The target was a bacterial Imm33-like domain-containing protein.

Target sequence: MDRTQKVYVCIHVYEHKHPVKLVVHEDGDWMFLCGELHDDNPDNYKAIGVGHLLDWDPSLSEVLDLENNYEAERTGINSKWMRTNLLSSN

Starting nanobody (VHH), numbered sequentially along the chain: QVQLQESGGGLVQAGGSLRLSCAASGTPVRDSVAGWYRQAPGKEREFVATILFRRVINYADSVKGRFTISRDNAKNTVYLQMNSLKPEDTAVYYCAVTNLLLDGERYWGQGTQVTVSS

This is the structural model for those sequences.
Amino acid sequence: MDRTQKVYVCIHVYEHKHPVKLVVHEDGDWMFLCGELHDDNPDNYKAIGVGHLLDWDPSLSEVLDLENNYEAERTGINSKWMRTNLLSSN
Amino acid sequence: QVQLQESGGGLVQAGGSLRLSCAASGTPVRDSVAGWYRQAPGKEREFVATILFRRVINYADSVKGRFTISRDNAKNTVYLQMNSLKPEDTAVYYCAVTNLLLDGERYWGQGTQVTVSS
Repeated sequence: MDRTQKVYVCIHVYEHKHPVKLVVHEDGDWMFLCGELHDDNPDNYKAIGVGHLLDWDPSLSEVLDLENNYEAERTGINSKWMRTNLLSSN
Repeated sequence: QVQLQESGGGLVQAGGSLRLSCAASGTPVRDSVAGWYRQAPGKEREFVATILFRRVINYADSVKGRFTISRDNAKNTVYLQMNSLKPEDTAVYYCAVTNLLLDGERYWGQGTQVTVSS
């Protein structure tokens, strides 16, 4: 993944307040989320270059091979990623 | 120039359904948080639903289980399917789009009237 790739983040990840716990690769777009609840305010989301996230949390390199239409989730920064197909009904 | 055009409002009996559409031009909805808001006469505008990807969907408690927000990126359009409508759902419904790549610029539609008769 090119370091200039635009990705979406929640405000808690953007401000480095919470670790990334959920990564979504859907329809060619990437989202890196802390997994906490956010209100309906659009200001809770930002677009940044992925290189900024990787400089902050190098462990995210472990999920940059996530296939399109999959998500990856972990319970904390030292936990293993669990991958789920977004298109599977079962 | 960004324009949002709502459609699909009208008069419906309680228990009925309507599907609202918001056709956007000048900004891709895939780059945006898209949403629906409503305002009844004499009330403040209230949040109804927002969508960013299928993973980030929020509903007001009053509409959960009855309303479904969705989007079609190819048509650059956001939808609100409203089922089991109640008289208290009567309001002008507004589409809003906040583009995350244009530093959070927020655009509003003109609104569409939904009237639910008892």

Nothing was measured in the lab: every structure was predicted, and every effect was judged from the computed interface.

## Variant 1: N58D and T98Y

The binder's N58 (CDR2) grazed target H38 and D39, while its T98 (CDR3) rested against target P42. Computationally, the binder carrying N58D and T98Y bound less well than the starting design, which remained the incumbent. The complex could not be modelled reliably. An acid near target D39 or a bulky ring against P42 could have been responsible, but the two were not separated.

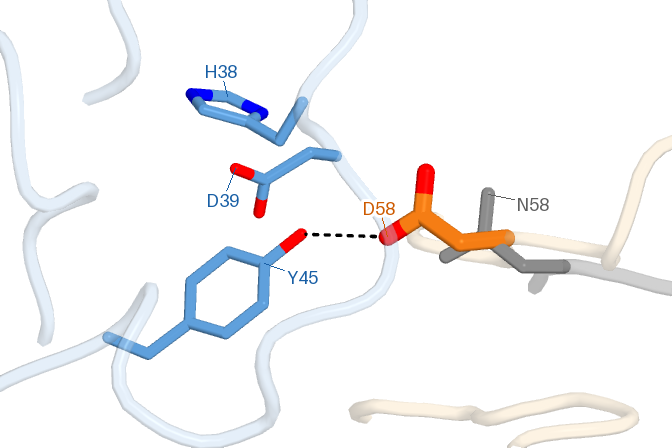
N58D near target H38, D39 and Y45, with the old side chain gray, the new one orange and target residues blue. In every panel, a dashed line is a polar contact in that particular model; a bond that most other predictions lack is treated as absent in the text.

## Variant 2: L101M

L101, in the binder's CDR3, lightly brushed target Y8 and A47. Swapping in L101M left an about equally good predicted binder, and the incumbent stayed. Methionine lay against target K6, Y8 and A47, and binder R30 gained a backbone hydrogen bond to Y8. The added contact brought no evident benefit.

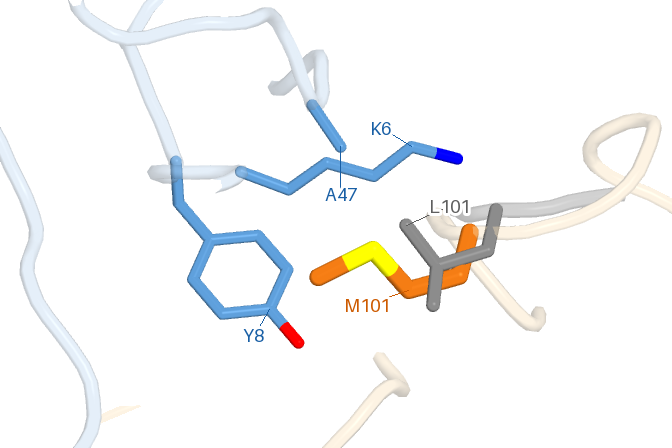
L101M beside target K6, Y8 and A47.

## Variant 3: R54K

The binder's R54 (CDR2) held target E26 through packing, a salt bridge and a backbone hydrogen bond, and also hydrogen-bonded to the target's L86 backbone. The modelled interaction with the R54K variant suffered, so the mutation was dropped. No dependable binding geometry emerged. Lysine keeps the charge but offers fewer hydrogen-bonding directions than arginine, which may have mattered in this background.

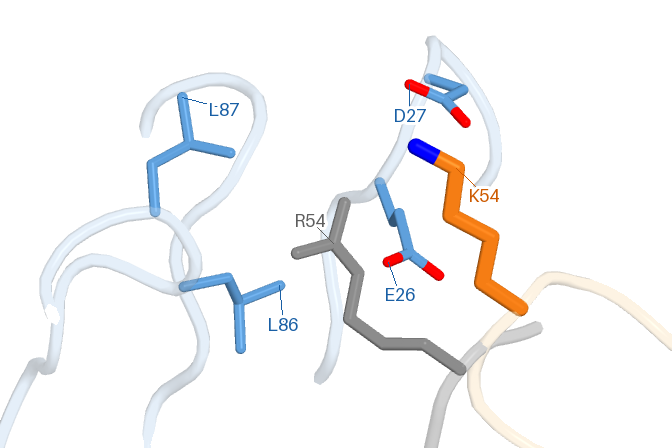
R54K with target E26, D27, L86 and L87.

## Variant 4: F53L

The ring of binder F53 (CDR2) lay across target Y8, V24, D29 and M31. Under F53L, predicted affinity went up, making this the incumbent. Leucine kept all those partners except V24, and binder R54 gained a salt bridge to target D27. The binder lost D31's hydrogen bond to target Y8, L52's contact with M31 and R54's backbone bond to E26. A smaller side chain perhaps let the loop settle better against the acidic residues.

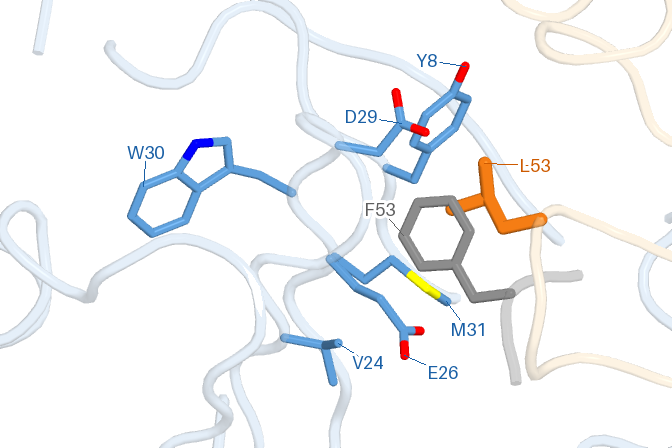
F53L among target Y8, V24, E26, D29 and M31.

## Variant 5: R54W

Binder R54 now leaned on target E26 and formed salt bridges with both E26 and D27. R54W pushed predicted binding sharply downward and was discarded. The variant could not be placed on the target with confidence. A large neutral ring was probably a poor substitute for a cation beside two carboxylates.

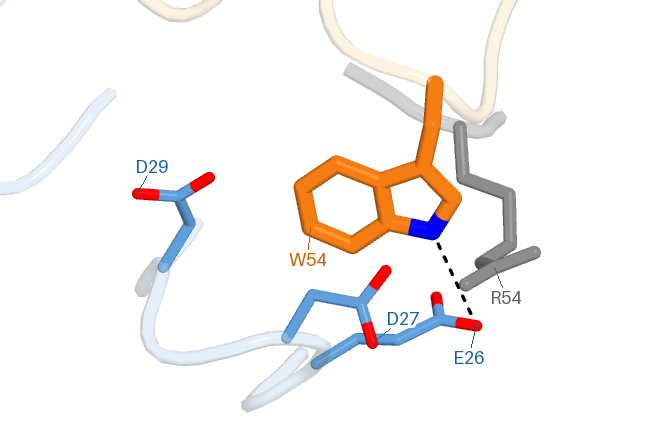
R54W near target E26, D27 and D29.

## Variant 6: D31E and R106T

The binder's D31 (CDR1) only skimmed target Y8, and its R106 (CDR3) formed a salt bridge with target D43. Computationally, the binder carrying D31E and R106T compared favorably with the incumbent and replaced it. E31 still only skimmed Y8, and T106 had no lasting target contact. In the binder's CDR2, L52 regained target M31, R54 recovered its backbone bond to E26, and L53 traded Y8 for E26. That reseating may explain the gain, though neither mutation could be credited alone.

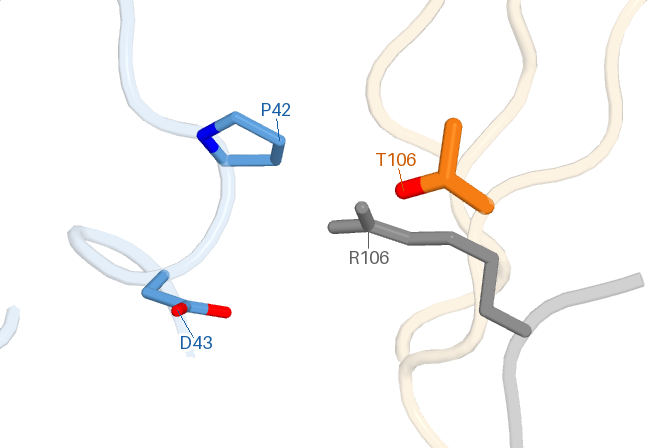
R106T near target P42 and D43.

## Variant 7: R30K

Binder R30 (CDR1) lay against target D29, formed a salt bridge with it and hydrogen-bonded to the D27 backbone. Swapping in R30K left a much weaker predicted binder, so arginine stayed. Lysine kept only the salt bridge, and CDR2 contacts shifted, with binder R54 losing its backbone bond to target E26. Arginine's broad guanidinium group apparently gripped this loop in a way that charge alone could not.

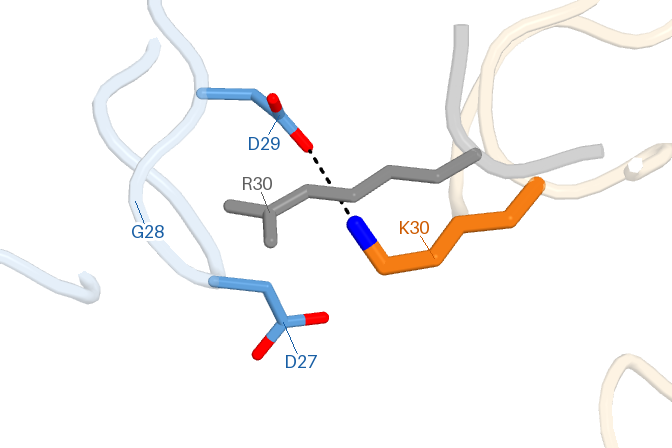
R30K at target D27, G28 and D29.

## Variant 8: G104Q

G104, in the binder's CDR3, had no persistent contact with the target. The modelled interaction with the G104Q variant benefited, and it became the incumbent. Glutamine hydrogen-bonded to the backbone of target P42 and Y45 and rested against K46. Its long, amide-tipped side chain seemed to add an anchor without costing any other contact.

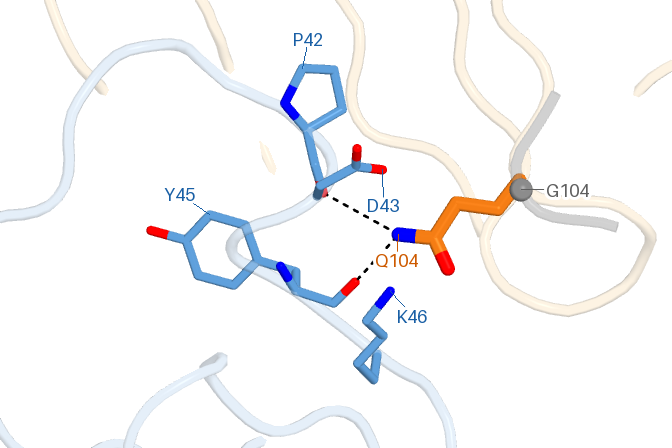
G104Q beside target P42, D43, Y45 and K46.

## Variant 9: R55Y

Binder R55 (CDR2) stretched over target V24, M31 and E71, forming a salt bridge with E71. Under R55Y, predicted affinity fell steeply, and the incumbent stood. Tyrosine touched target L22, V24, E71 and L86 and hydrogen-bonded to E71, while binder L53 lost target E26. A neutral hydrogen bond and new packing probably could not replace the charge pair.

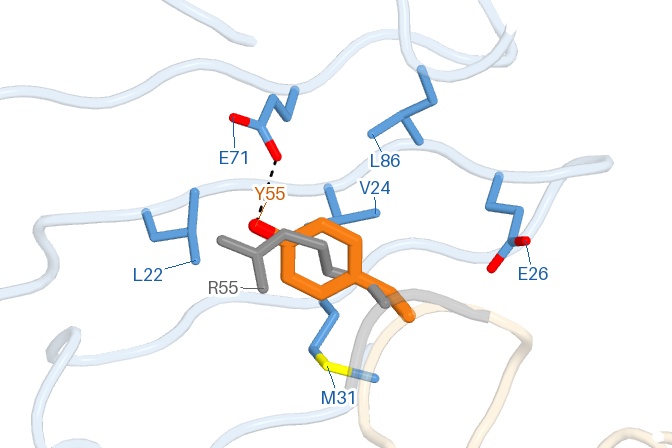
R55Y among target L22, V24, M31, E71 and L86.

## Variant 10: R54F

The binder's R54 had salt bridges to target E26 and D27, plus packing and a backbone hydrogen bond with E26. R54F pushed computed binding far downward and was not kept. Phenylalanine retained only the backbone bond, and binder Q104 lost both its hydrogen bonds. As with tryptophan, the likely problem was removing positive charge from an acidic site.

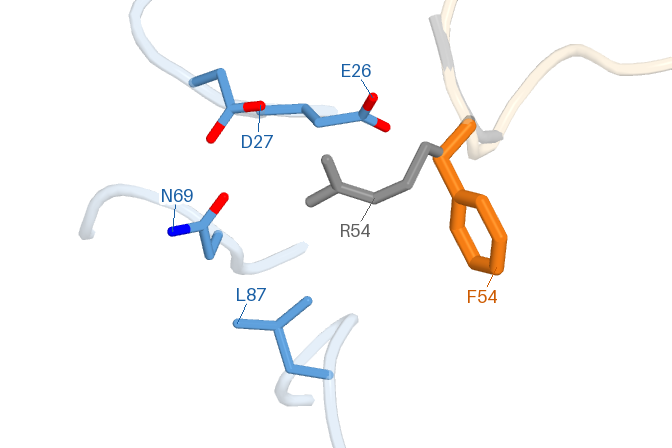
R54F with target E26, D27, N69 and L87.

## Variant 11: Y59F

Binder Y59 (CDR2) made no regular contact with the target. Computationally, the binder carrying Y59F compared unfavorably with the incumbent and was set aside. F59 made none either. Elsewhere, binder R54 lost its salt bridge to target E26, L53 moved from E26 to Y8, and V33 picked up Y45. The contacts did not explain how losing a hydroxyl caused this.

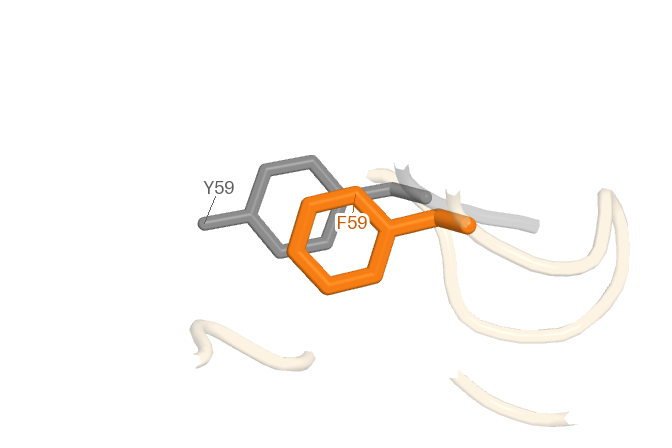
Close-up of Y59F, with no target residue near enough to be drawn.

## Variant 12: R54K

R54K was tried on the incumbent containing Q104, where binder R54 paired with both target E26 and D27. The swap left a weaker predicted binder and was dropped. Lysine touched E26 and kept the D27 salt bridge, but lost the salt bridge and backbone bond to E26. Binder L53 also lost target E26, and Q104 its bond to P42. The shorter side chain may have let the wider interface slip.

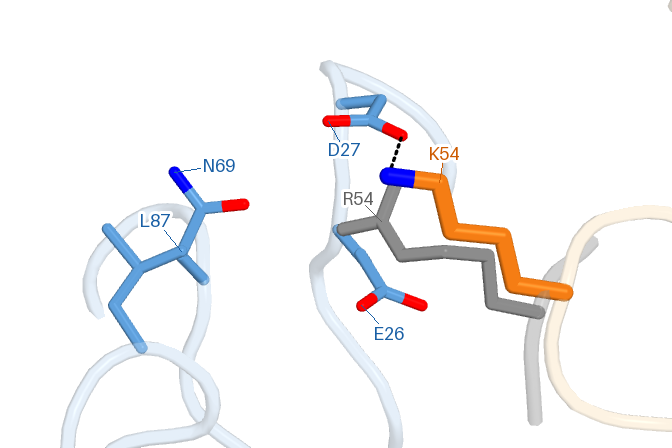
R54K near target E26, D27, N69 and L87.

## Variant 13: L53Y and R55Y

Binder L53 sat against target E26, D29 and M31, while binder R55 covered V24 and M31 and paired with E71. The modelled interaction with the L53Y and R55Y variant suffered badly, leaving the incumbent unchanged. No trustworthy arrangement of the complex was found. R55Y had already been very costly alone, so little could be inferred about L53Y.

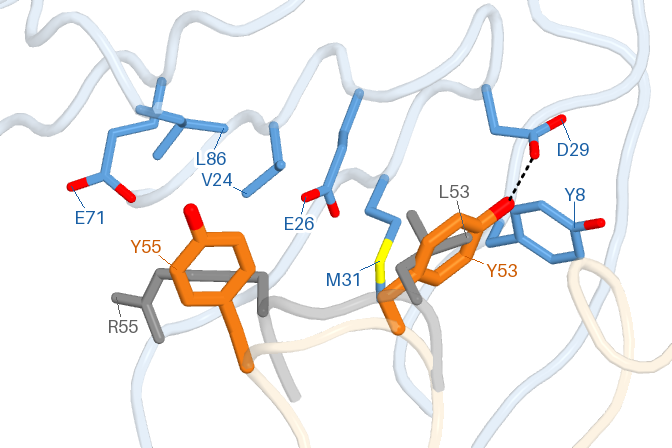
L53Y and R55Y among target Y8, V24, E26, D29, M31 and E71.

## Variant 14: L53Q and L101Q

The binder's L53 contacted target E26, D29 and M31, and its L101 now rested on target K6 and Y8. Under L53Q and L101Q, predicted affinity went down, and neither was kept. Q53 touched D29 and M31 and hydrogen-bonded to D29, while Q101 touched K6 and hydrogen-bonded to Y8. Binder Q104 lost its bond to target P42. The new bonds may not have repaid the cost of burying polar groups, though neither mutation was isolated.

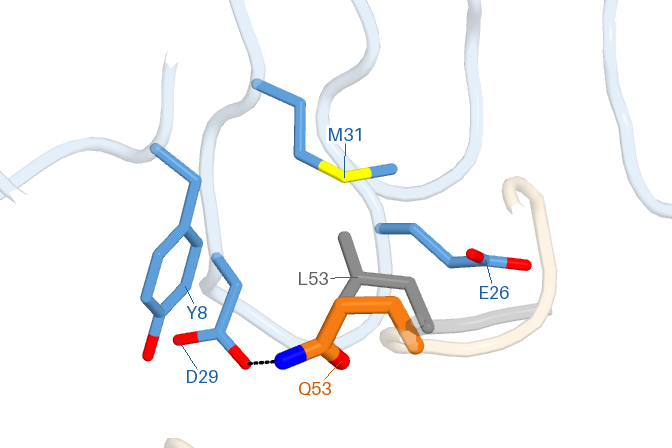
L53Q beside target Y8, E26, D29 and M31.

## Variant 15: L53M

Binder L53 touched target E26, D29 and M31 but no longer reached Y8. L53M pushed predicted binding upward and gave a new incumbent. Methionine kept those contacts and added Y8. Being long, flexible and nonpolar, it probably spanned the site better than branched leucine or rigid phenylalanine.

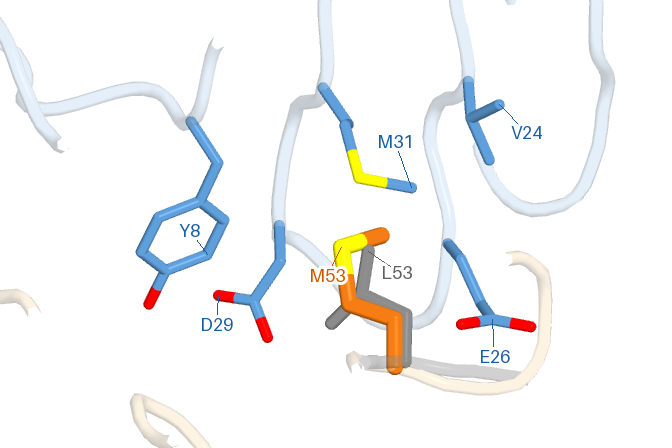
L53M among target Y8, V24, E26, D29 and M31.

## Variant 16: Q104I

Binder Q104 hydrogen-bonded to the backbone of target P42 and Y45. Computationally, the binder carrying Q104I bound less well than the incumbent, so glutamine stayed. Isoleucine, like the original glycine, found no stable contact. This suggested that glutamine's value lay in its amide rather than its bulk.

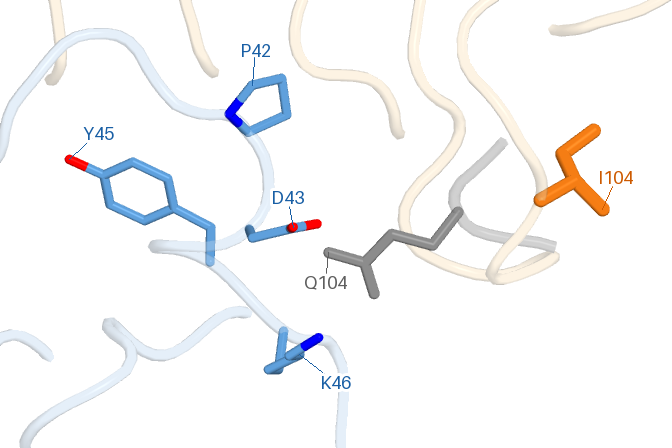
Q104I near target P42, D43, Y45 and K46.

## Variant 17: L52F

Binder L52 (CDR2) nestled against target M31 and Y45. Swapping in L52F left a roughly equal predicted binder, and leucine was retained. Phenylalanine kept both partners and reached target Y8, while binder T50 gained contact with target D40. The site seemed to accept a larger hydrophobic group without rewarding it.

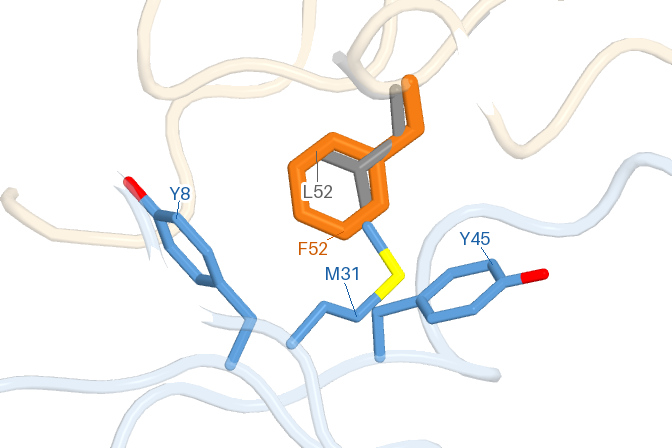
L52F against target Y8, M31 and Y45.

## Variant 18: R54K

R54K was tried again, now next to binder M53, with R54 still engaging target E26 and D27. The modelled interaction was essentially unaffected, and the incumbent stayed. Lysine lost the E26 salt bridge but kept the packing, the backbone bond and the D27 salt bridge, and nothing changed elsewhere. M53 may have steadied the loop enough to tolerate a swap that had been costly in earlier backgrounds.

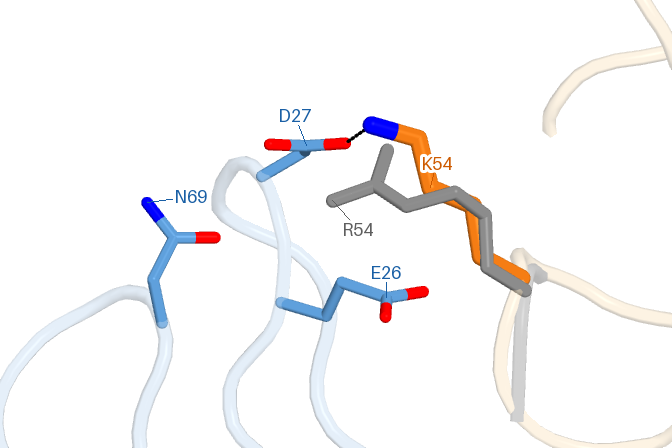
R54K beside target E26, D27 and N69.

## Variant 19: L100R

Binder L100 (CDR3) lay against the rings of target Y8 and Y45. Under L100R, predicted affinity dropped heavily, and the mutation was discarded. Arginine formed a salt bridge with target D43 but gave up both tyrosines and came close to the like-charged K46. Binder Q104 also lost both hydrogen bonds. Those losses and the repulsion probably outweighed the new charge pair.

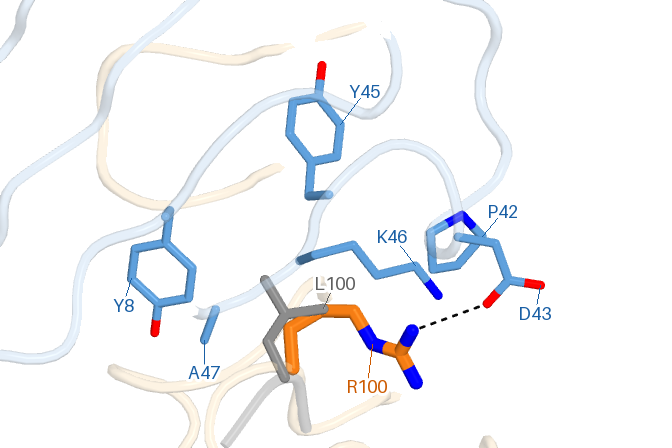
L100R among target Y8, D43, Y45 and K46.

## Final design and what the target favored

The best design was variant 15, which differed from the start by D31E, F53M, G104Q and R106T. It was predicted to bind far better than the starting nanobody, with a confidently modelled interface.

Final sequence: QVQLQESGGGLVQAGGSLRLSCAASGTPVRESVAGWYRQAPGKEREFVATILMRRVINYADSVKGRFTISRDNAKNTVYLQMNSLKPEDTAVYYCAVTNLLLDQETYWGQGTQVTVSS

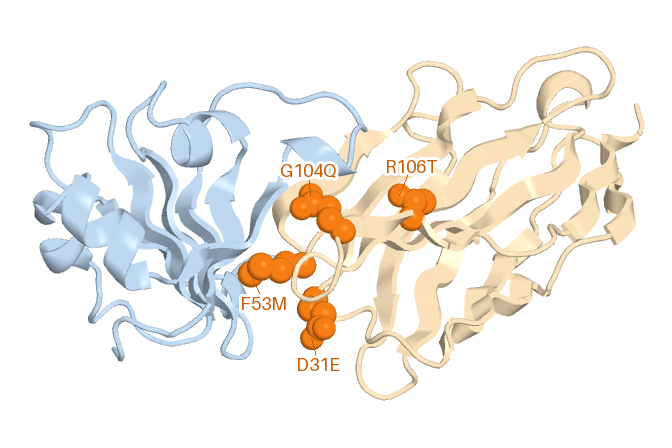
The whole final complex, with the target pale blue, the binder pale orange and side chains differing from the start as orange spheres.

The predictions favored arginines at binder positions 30, 54 and 55, facing target D29, E26/D27 and E71 respectively. Aromatic replacements at 54 or 55 were very costly, as was lysine at 30. Lysine at 54 was tolerated only alongside M53.

Around target Y8, M31 and Y45, the predictions favored nonpolar side chains: methionine at binder position 53, leucine at 100, and leucine or phenylalanine at 52. Binder V56 and L101 extended this patch, while V33 and T98 covered target P42 and framework F47 met D40. At binder position 104, glutamine was preferred, apparently for its hydrogen bonds to the target backbone.

The predictions argued against arginine at binder position 100, near target K46, against paired glutamines at 53 and 101, against N58D with T98Y, and against removing the hydroxyl of binder Y59. Extra contacts alone did not reliably improve predicted binding, especially when existing anchors were lost.